# Editing a minibinder against L-rhamnose mutarotase

Our target was L-rhamnose mutarotase from Eubacteriales.

Target sequence: MEKRVWTGKILPGKLEEYIRTHQQIWPEMTEALNTQGIHNYTIWNNNDTVIGYYECESLQYADKVKQESEICKRWAELMGGIMVLDAEPETNEIKSYQQIFGHK

Starting binder sequence: QESEEEEKKVKKMLRRLQRMLKIMEKNPGKVSERRVKKMKRVIKEAKKNGDYEKIKKLFYRRMMRAF

Predicted structure:
Amino acid sequence: MEKRVWTGKILPGKLEEYIRTHQQIWPEMTEALNTQGIHNYTIWNNNDTVIGYYECESLQYADKVKQESEICKRWAELMGGIMVLDAEPETNEIKSYQQIFGHK
Amino acid sequence: QESEEEEKKVKKMLRRLQRMLKIMEKNPGKVSERRVKKMKRVIKEAKKNGDYEKIKKLFYRRMMRAF
């Protein structure tokens, strides 16, 4: 079982649109998440900050499927007008997070 | 495939990359200033030369993991 946390910022004035697009998620995007082997996906928001968490069998497999998915490309295009992902200061790569605790 | 449709899509991606740069600039110290300046230069040159593939590559690099 592998896990990913990501963070980002909602663009000014876009919070309601961000929430609506997830509450009315495309059925094809739900299928894309399932094909990636993703489950227990939650997204949390405070002000302009968003935090996402999900689990999957393999991050490498999920990422490969995502990169090859036309539906995920269309979702990325939609999200490009709504939010940005946080980046690492030195490399400008998507910020990554390490798990340091878990309780079942 | 169709040049006009591709051009419209790429122009939208470009506007969104430029917006992302403005957001990065508002948070000094969170993103490397050197990398932001480089990204600005690459985007400016791609726009001037009509280099659609470079703009698409930059956009998906930033957004494919967004949800």
């Amino acid at each position: 079982m592998e896990k990913r946390v990501w963070t980002g910022k909602i663009l000014p004035g876009k919070l309601e649109e961000y929430i609506r697009t997830h509450q009315q998620i495309w059925p094809e995007m739900t299928e894309a998440l399932n094909t990636q082997g993703i489950h227990n996906y939650t997204i949390w928001n405070n002000n302009d900050t968003v935090i996402g968490y999900y689990e999957c069998e393999s991050l490498q497999y999920a990422d490969k499927v995502k990169q090859e998915s036309e539906i995920c490309k269309r979702w990325a295009e939609l999200m490009g007008g709504i939010m940005v992902l946080d980046a690492e200061p030195e490399t400008n790569e998507i910020k990554s997070y390490q798990q340091i605790f878990g309780h079942k | 495939q169709e040049s006009e449709e591709e051009e419209k899509k790429v122009k939208k991606m470009l506007r969104r990359l430029q917006r992302m740069l403005k957001i990065m600039e508002k948070n000094p110290g969170k993103v490397s200033e050197r990398r932001v300046k480089k990204m600005k230069r690459v985007i400016k040159e791609a726009k001037k030369n009509g280099d659609y593939e470079k703009i698409k590559k930059l956009f998906y690099r930033r957004m494919m993991r967004a949800f």

Every structure and binding change we will discuss was computed, and none was measured.

## 1. Positions 16 and 65

With R to K at position 16 and R to D at position 65, the binder was predicted to form a far looser complex than the starting design. Binder R16 had hydrogen-bonded to the backbone of target E77, while R65 lay against target K66 and I94. The variant could not be placed reliably, so we could not tell which edit mattered.

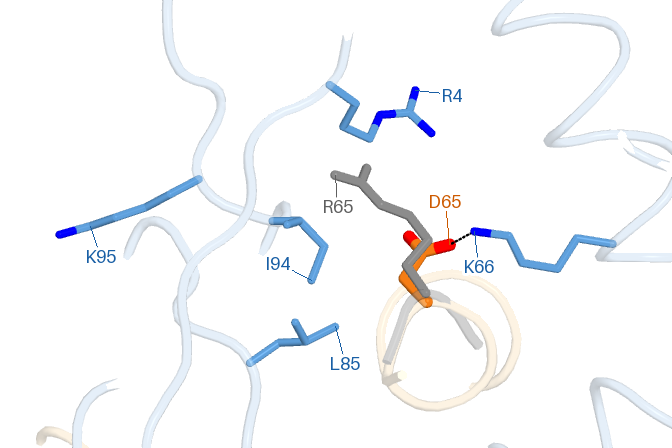
R to D at position 65 near target R4, K66 and I94, with the old side chain gray, the new one orange and target residues blue. Only one of the repeated predictions is pictured each time, with dashes for its possible hydrogen bonds; only those that persist from model to model count as bonds in the text.

## 2. Positions 42 and 67

Applied to the starting design, V to Q at position 42 and F to M at position 67 disfavored predicted binding. Binder V42 had no steady partner, but F67 filled a largely hydrophobic pocket of target H22, I25, M29, L33, Y41, I43 and W75. No dependable structure emerged to show how methionine sat there.

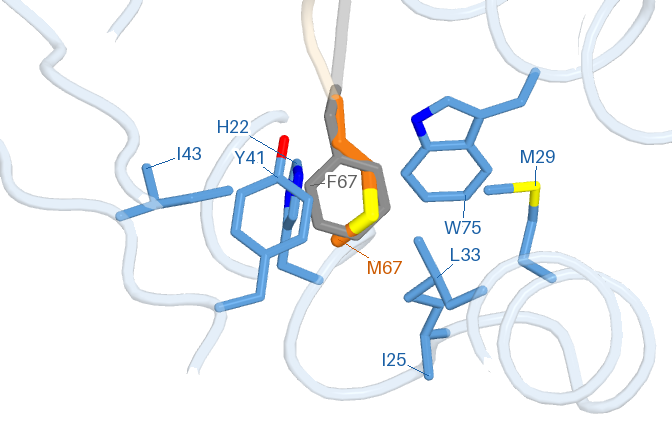
F to M at position 67 among target H22, Y41, I43 and W75.

## 3. Positions 13, 29 and 62

Had we adopted M to Q at position 13, G to R at position 29 and R to K at position 62, the target would be held much more weakly, by prediction. Binder M13 had rested on target E77, G29 grazed P89, and R62 hydrogen-bonded to N92. The variant's placement was too uncertain to reveal a cause.

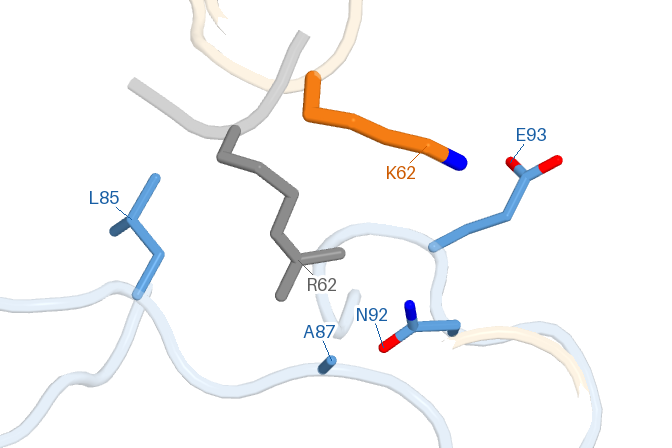
R to K at position 62, overlaid on the earlier pose near target A87, N92 and E93.

## 4. Positions 16 and 67

With R to K at position 16 and F to M at position 67, predicted binding trailed far behind the starting design. Lysine keeps arginine's charge but offers fewer hydrogen-bonding geometries, which might matter beside target E77. With the pocket residue also changed and no trustworthy pose, that remained a guess.

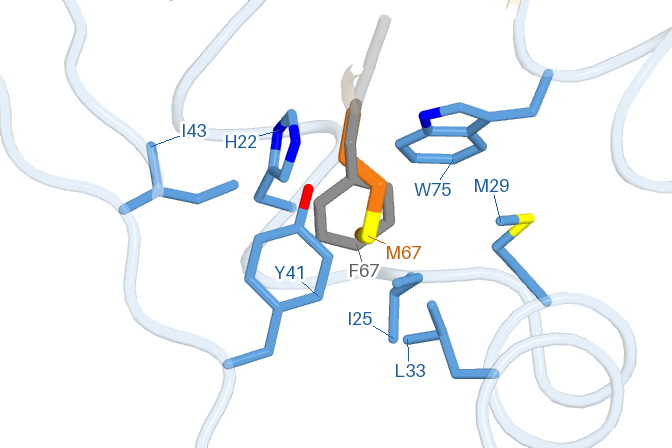
F to M at position 67 beside target I25, M29, L33 and W75.

## 5. Positions 19 and 35

For R to E at position 19 with R to Y at position 35, there was reason to expect much weaker binding. Binder R19 had leaned on target L11, and R35 on T91 and N92. Two positive charges went at once, but the variant found no convincing placement, and we kept the starting design.

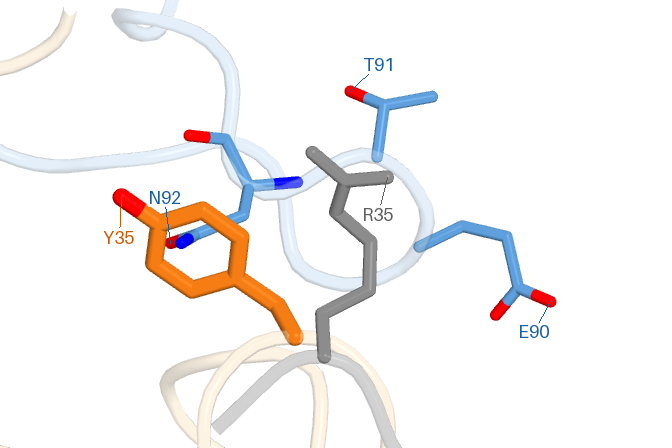
R to Y at position 35, overlaid on the earlier pose near target E90, T91 and N92.

## 6. Position 20

With M to H at position 20, the modelled complex was likely tighter than with the starting design. Methionine, in the binder's first helix, had touched target V84. Histidine instead lay against target G80 and hydrogen-bonded to its backbone, which a methionine side chain is poorly equipped to do.

The whole binder also shifted. Its R16 traded a hydrogen bond to the backbone of target E77 for a salt bridge with that residue, K9 lost its own bridge to E77, and N27 reached target L11. So the gain belonged to this edit, though perhaps partly through the repositioning. This became the best design so far.

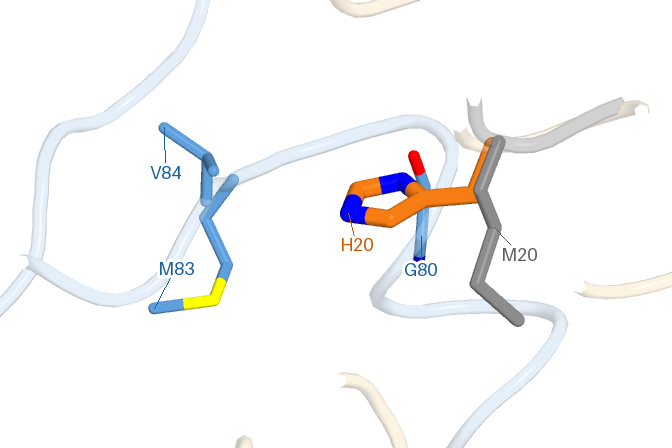
M to H at position 20 near target G80, M83 and V84, with the old binder overlaid on the new pose.

## 7. Positions 64 and 66

Applied to the best design so far, M to E at position 64 and A to V at position 66 strongly disfavored predicted binding. Binder M64 had nestled among target K66, Q67, C72, K73 and A76, and binder A66 against M83 and L85. Glutamate may have been costly to bury, or valine too bulky, but no reliable structure settled it.

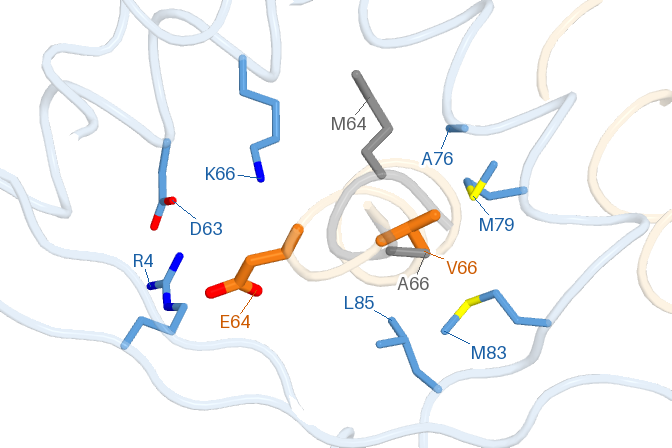
M to E at position 64 and A to V at position 66, overlaid on the earlier pose near target K66, A76, M83 and L85.

## 8. Positions 38, 65 and 67

Had we adopted K to Y at position 38, R to D at position 65 and F to H at position 67, the predicted hold would be far weaker. Binder K38 had hydrogen-bonded to the backbone of target E90 and T91. Aspartate removed a positive charge near target R4, while histidine brought polarity to the pocket residue. That polarity was one plausible cost, although the binding mode stayed unresolved.

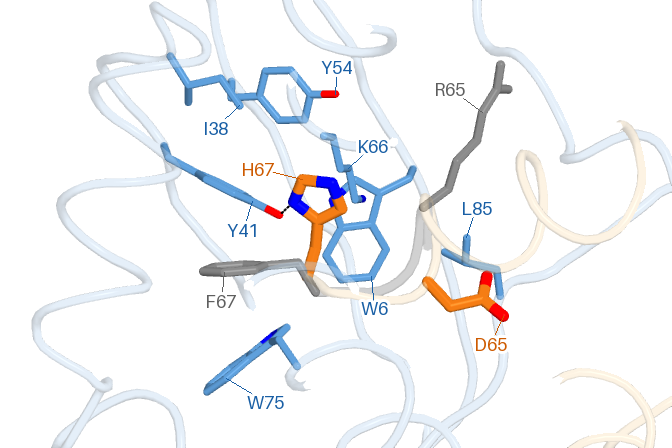
F to H at position 67 and R to D at position 65, with target Y41, K66 and W75.

## 9. Positions 35 and 63

With R to E at position 35 and M to V at position 63, predicted binding surpassed that of the best design so far. Position 35, in the second helix, gave up a hydrogen bond to the backbone of target L85 and moved against P89. The shorter V63 only brushed target A76, and binder H20 lost touch with G80.

Those changes hardly explained a gain. But look at the binder's first loop, where K30 now met target K9 and hydrogen-bonded to the backbone of I10. Nearby, binder I23 reached target L11. This new foothold may have outweighed the losses, and we carried both edits forward.

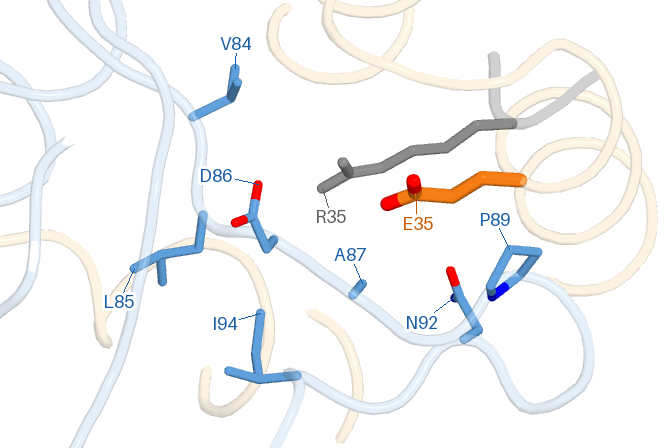
R to E at position 35 near target L85, A87, P89 and N92.

## 10. Positions 27 and 61

For N to V at position 27 with R to I at position 61, there was reason to expect much weaker binding. Position 27 only skimmed target L11 either way. In the third helix, R61 had formed a salt bridge with target E93, which isoleucine exchanged for contact with I94. Binder K30 also let go of target I10 and L11. Either loss could have contributed.

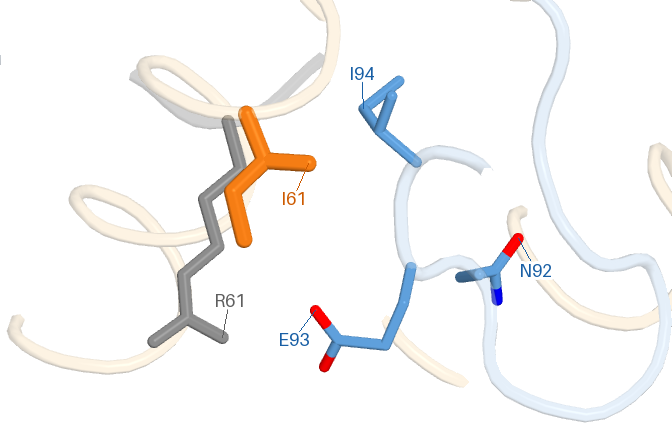
R to I at position 61 beside target N92, E93 and I94.

## 11. Positions 30, 39 and 58

With K to R at position 30, M to I at position 39 and L to W at position 58, the modelled complex was likely far looser. Binder R30 kept the hydrogen bond to target I10 and a salt bridge with D48, but no longer packed against I10 or L11. Binder I39 and W58 both just grazed target N92. Such modest changes did not account for so large a drop.

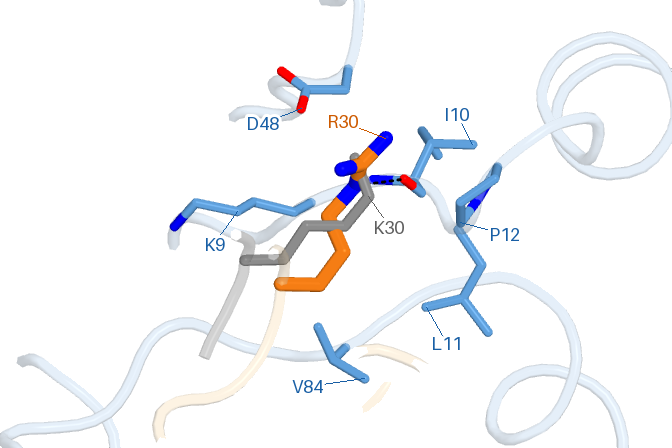
K to R at position 30 among target K9, I10, L11, P12 and D48.

## 12. Positions 38 and 63

Applied to the best design so far, K to S at position 38 and V to M at position 63 favored predicted binding. Lysine had simply rested on target N92, whereas serine hydrogen-bonded to N92 and to the backbone of P89. A small hydroxyl-bearing side chain may let the helix approach this target loop closely.

Meanwhile, the restored methionine packed against target A76, and binder H20 recovered its bond to G80. We could not divide the credit, and both edits were kept.

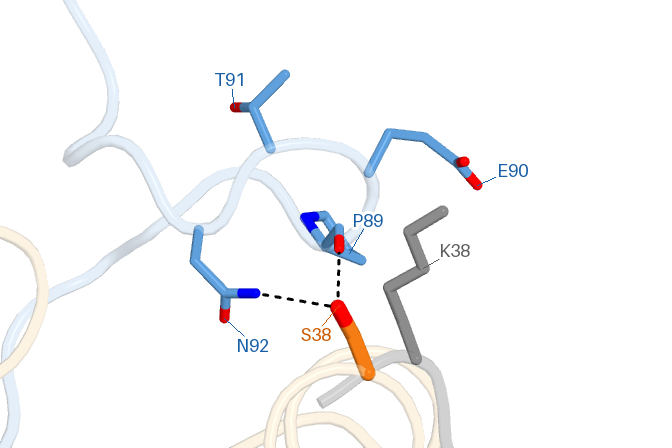
K to S at position 38 beside target P89, E90, T91 and N92.

## 13. Position 23

Had we adopted I to F at position 23, the target would be held far more weakly, according to the prediction. Isoleucine had touched target L11, and phenylalanine added K9, P12 and V84. Yet binder R16 lost its salt bridge with target E77, which passed to binder K9. The larger ring probably disturbed the seating of the first helix, so a wider footprint was no guarantee of a better fit.

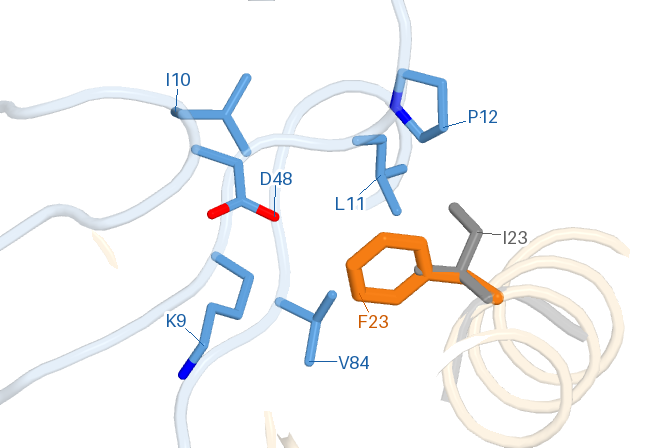
I to F at position 23 near target K9, L11, P12 and V84, with the old binder overlaid on the new pose.

## 14. Positions 35, 62 and 67

With E to R at position 35, R to V at position 62 and F to M at position 67, predicted binding surpassed that of the best design so far. The restored R35 hydrogen-bonded to target N92 and the backbone of L85. Binder V62 still touched N92, though without arginine's hydrogen bond, and S38 switched its bonding to target E90.

Binder M67 packed against less of the pocket, losing H22 and I43, but retained the backbone hydrogen bonds to target H22 and W75. Remember that this edit appeared in variants 2 and 4. Its effect may depend on the surrounding design, or its companions may have decided each outcome. All three edits went forward.

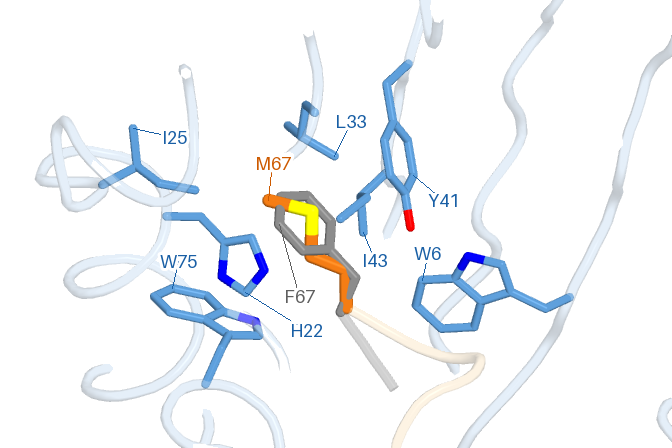
F to M at position 67 among target H22, I25, L33, Y41 and W75.

## 15. Position 42

For V to Q at position 42, there was reason to expect neither stronger nor weaker binding. Valine had no steady partner, and glutamine reached the backbone of target E90. However, binder R34 stopped packing against E90, and L58 left target N92. The changes may have cancelled, so valine stayed.

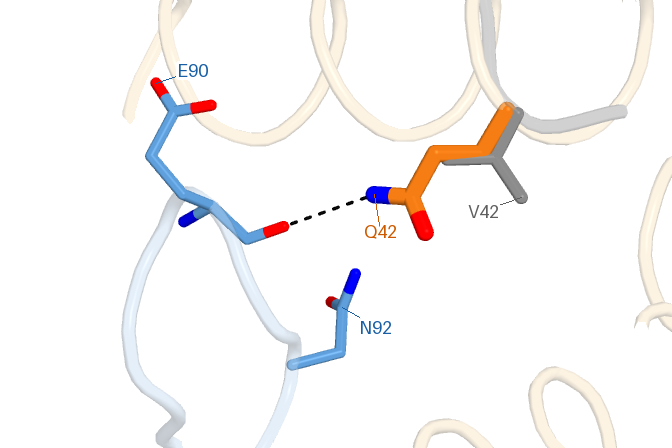
V to Q at position 42 near target E90 and N92.

## 16. Positions 31 and 42

With V to F at position 31 and V to Q at position 42, the modelled complex was likely looser. Binder Q42 now bonded to the backbone of target T91, while F31 spread from target V84 onto K9 and L11. Binder K30 lost its bond to target I10, and R16 its bridge to E77. Since glutamine alone had been neutral, crowding by the ring was the likelier cause.

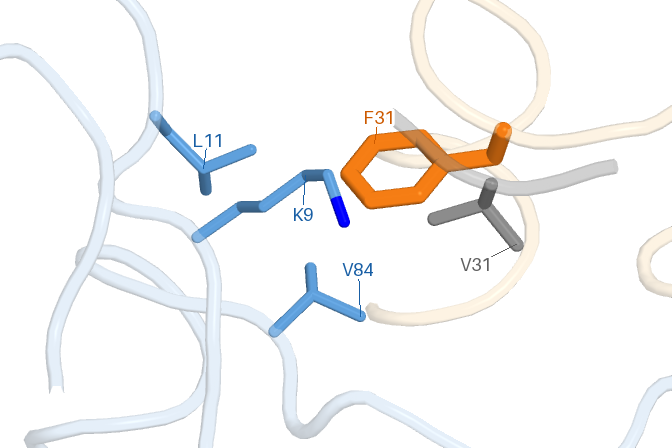
V to F at position 31 beside target K9, L11 and V84.

## 17. Positions 42 and 44

Applied to the best design so far, V to Q at position 42 and K to E at position 44 were predicted to be binding-neutral. Binder Q42 again bonded to the backbone of target E90, as nearby packing slipped. Position 44 had no lasting target contact with either charge, which probably explained its indifference. Neither edit was kept.

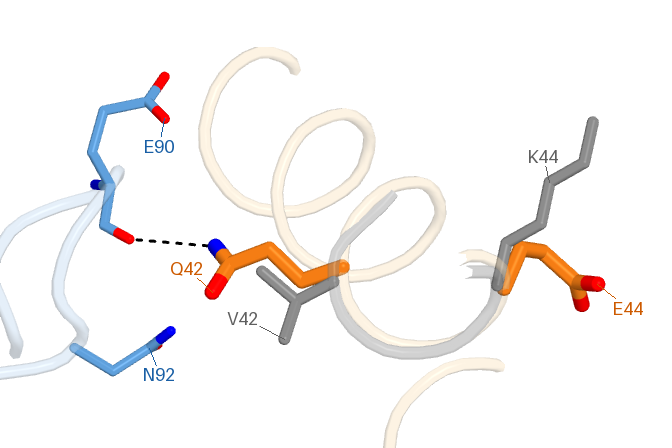
V to Q at position 42 and K to E at position 44, with target E90 and N92.

## 18. Positions 23 and 65

Had we adopted I to F at position 23 and R to D at position 65, the predicted hold would be much weaker. Binder D65 traded a salt bridge with target E93 for bridges with R4 and K66, but sat near the like-charged D63. Binder F23 touched target L11 and G81, and K30 again lost I10. Phenylalanine had already fared poorly alone, so aspartate's share was unclear.

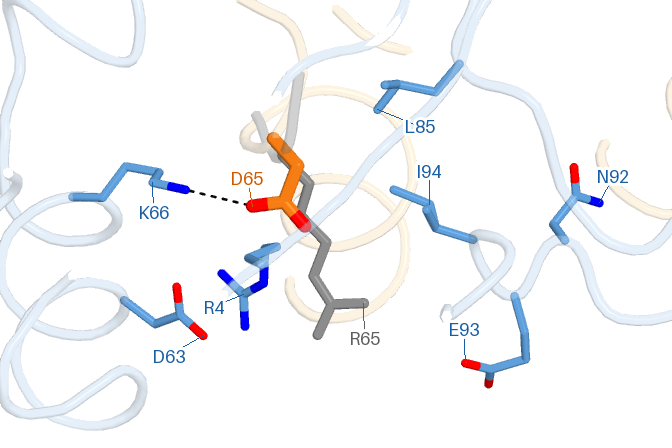
R to D at position 65 among target R4, D63, K66, E93 and I94.

## What the predictions favor

The best design overall was variant 14, with a confidently modelled interface and predicted binding far better than at the start.

Final binder sequence: QESEEEEKKVKKMLRRLQRHLKIMEKNPGKVSERRVKSMKRVIKEAKKNGDYEKIKKLFYRVMMRAM

Positions 35 and 63 had returned to their original residues. That left M to H at position 20, K to S at position 38, R to V at position 62 and F to M at position 67.

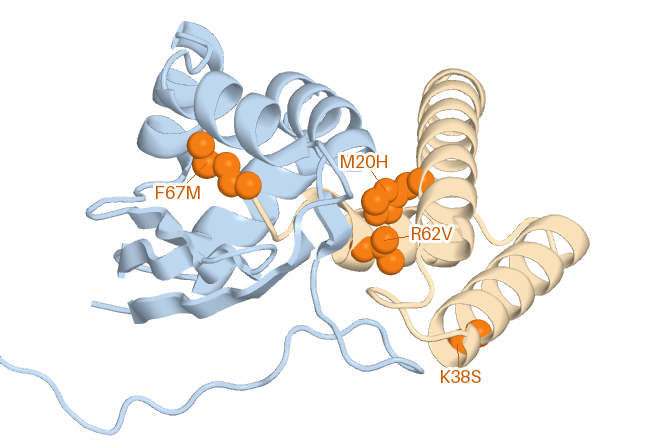
The final complex, with the target pale blue, the binder pale orange and side chains that differ from the start as orange spheres.

So what did this target want? The predictions favored a hydrophobic binder tail, with methionine or phenylalanine at position 67 in the pocket around target Y41 and W75, a small A66 against target M83 and L85, and M63 and M64 along the target helix bearing K73 and A76.

Around that anchor, they favored well-placed polar groups: binder H20 at the backbone of target G80, R16 at E77, and K30 at I10 and D48. The target's acidic loop was met by binder S38, R34 and R41 at E90, and R61 and R65 at E93. Position 35 accommodated either charge, and position 62 did not require arginine. Of all the retained edits, only histidine at position 20 was tested alone.

They argued against a bulky ring at binder position 23, and probably at 31, where extra contact displaced existing interactions. More tentatively, since these edits came with others, they discouraged lysine at 16, acids at 64 or 65, and histidine at 67. Edits at 42 and 44 offered no predicted gain.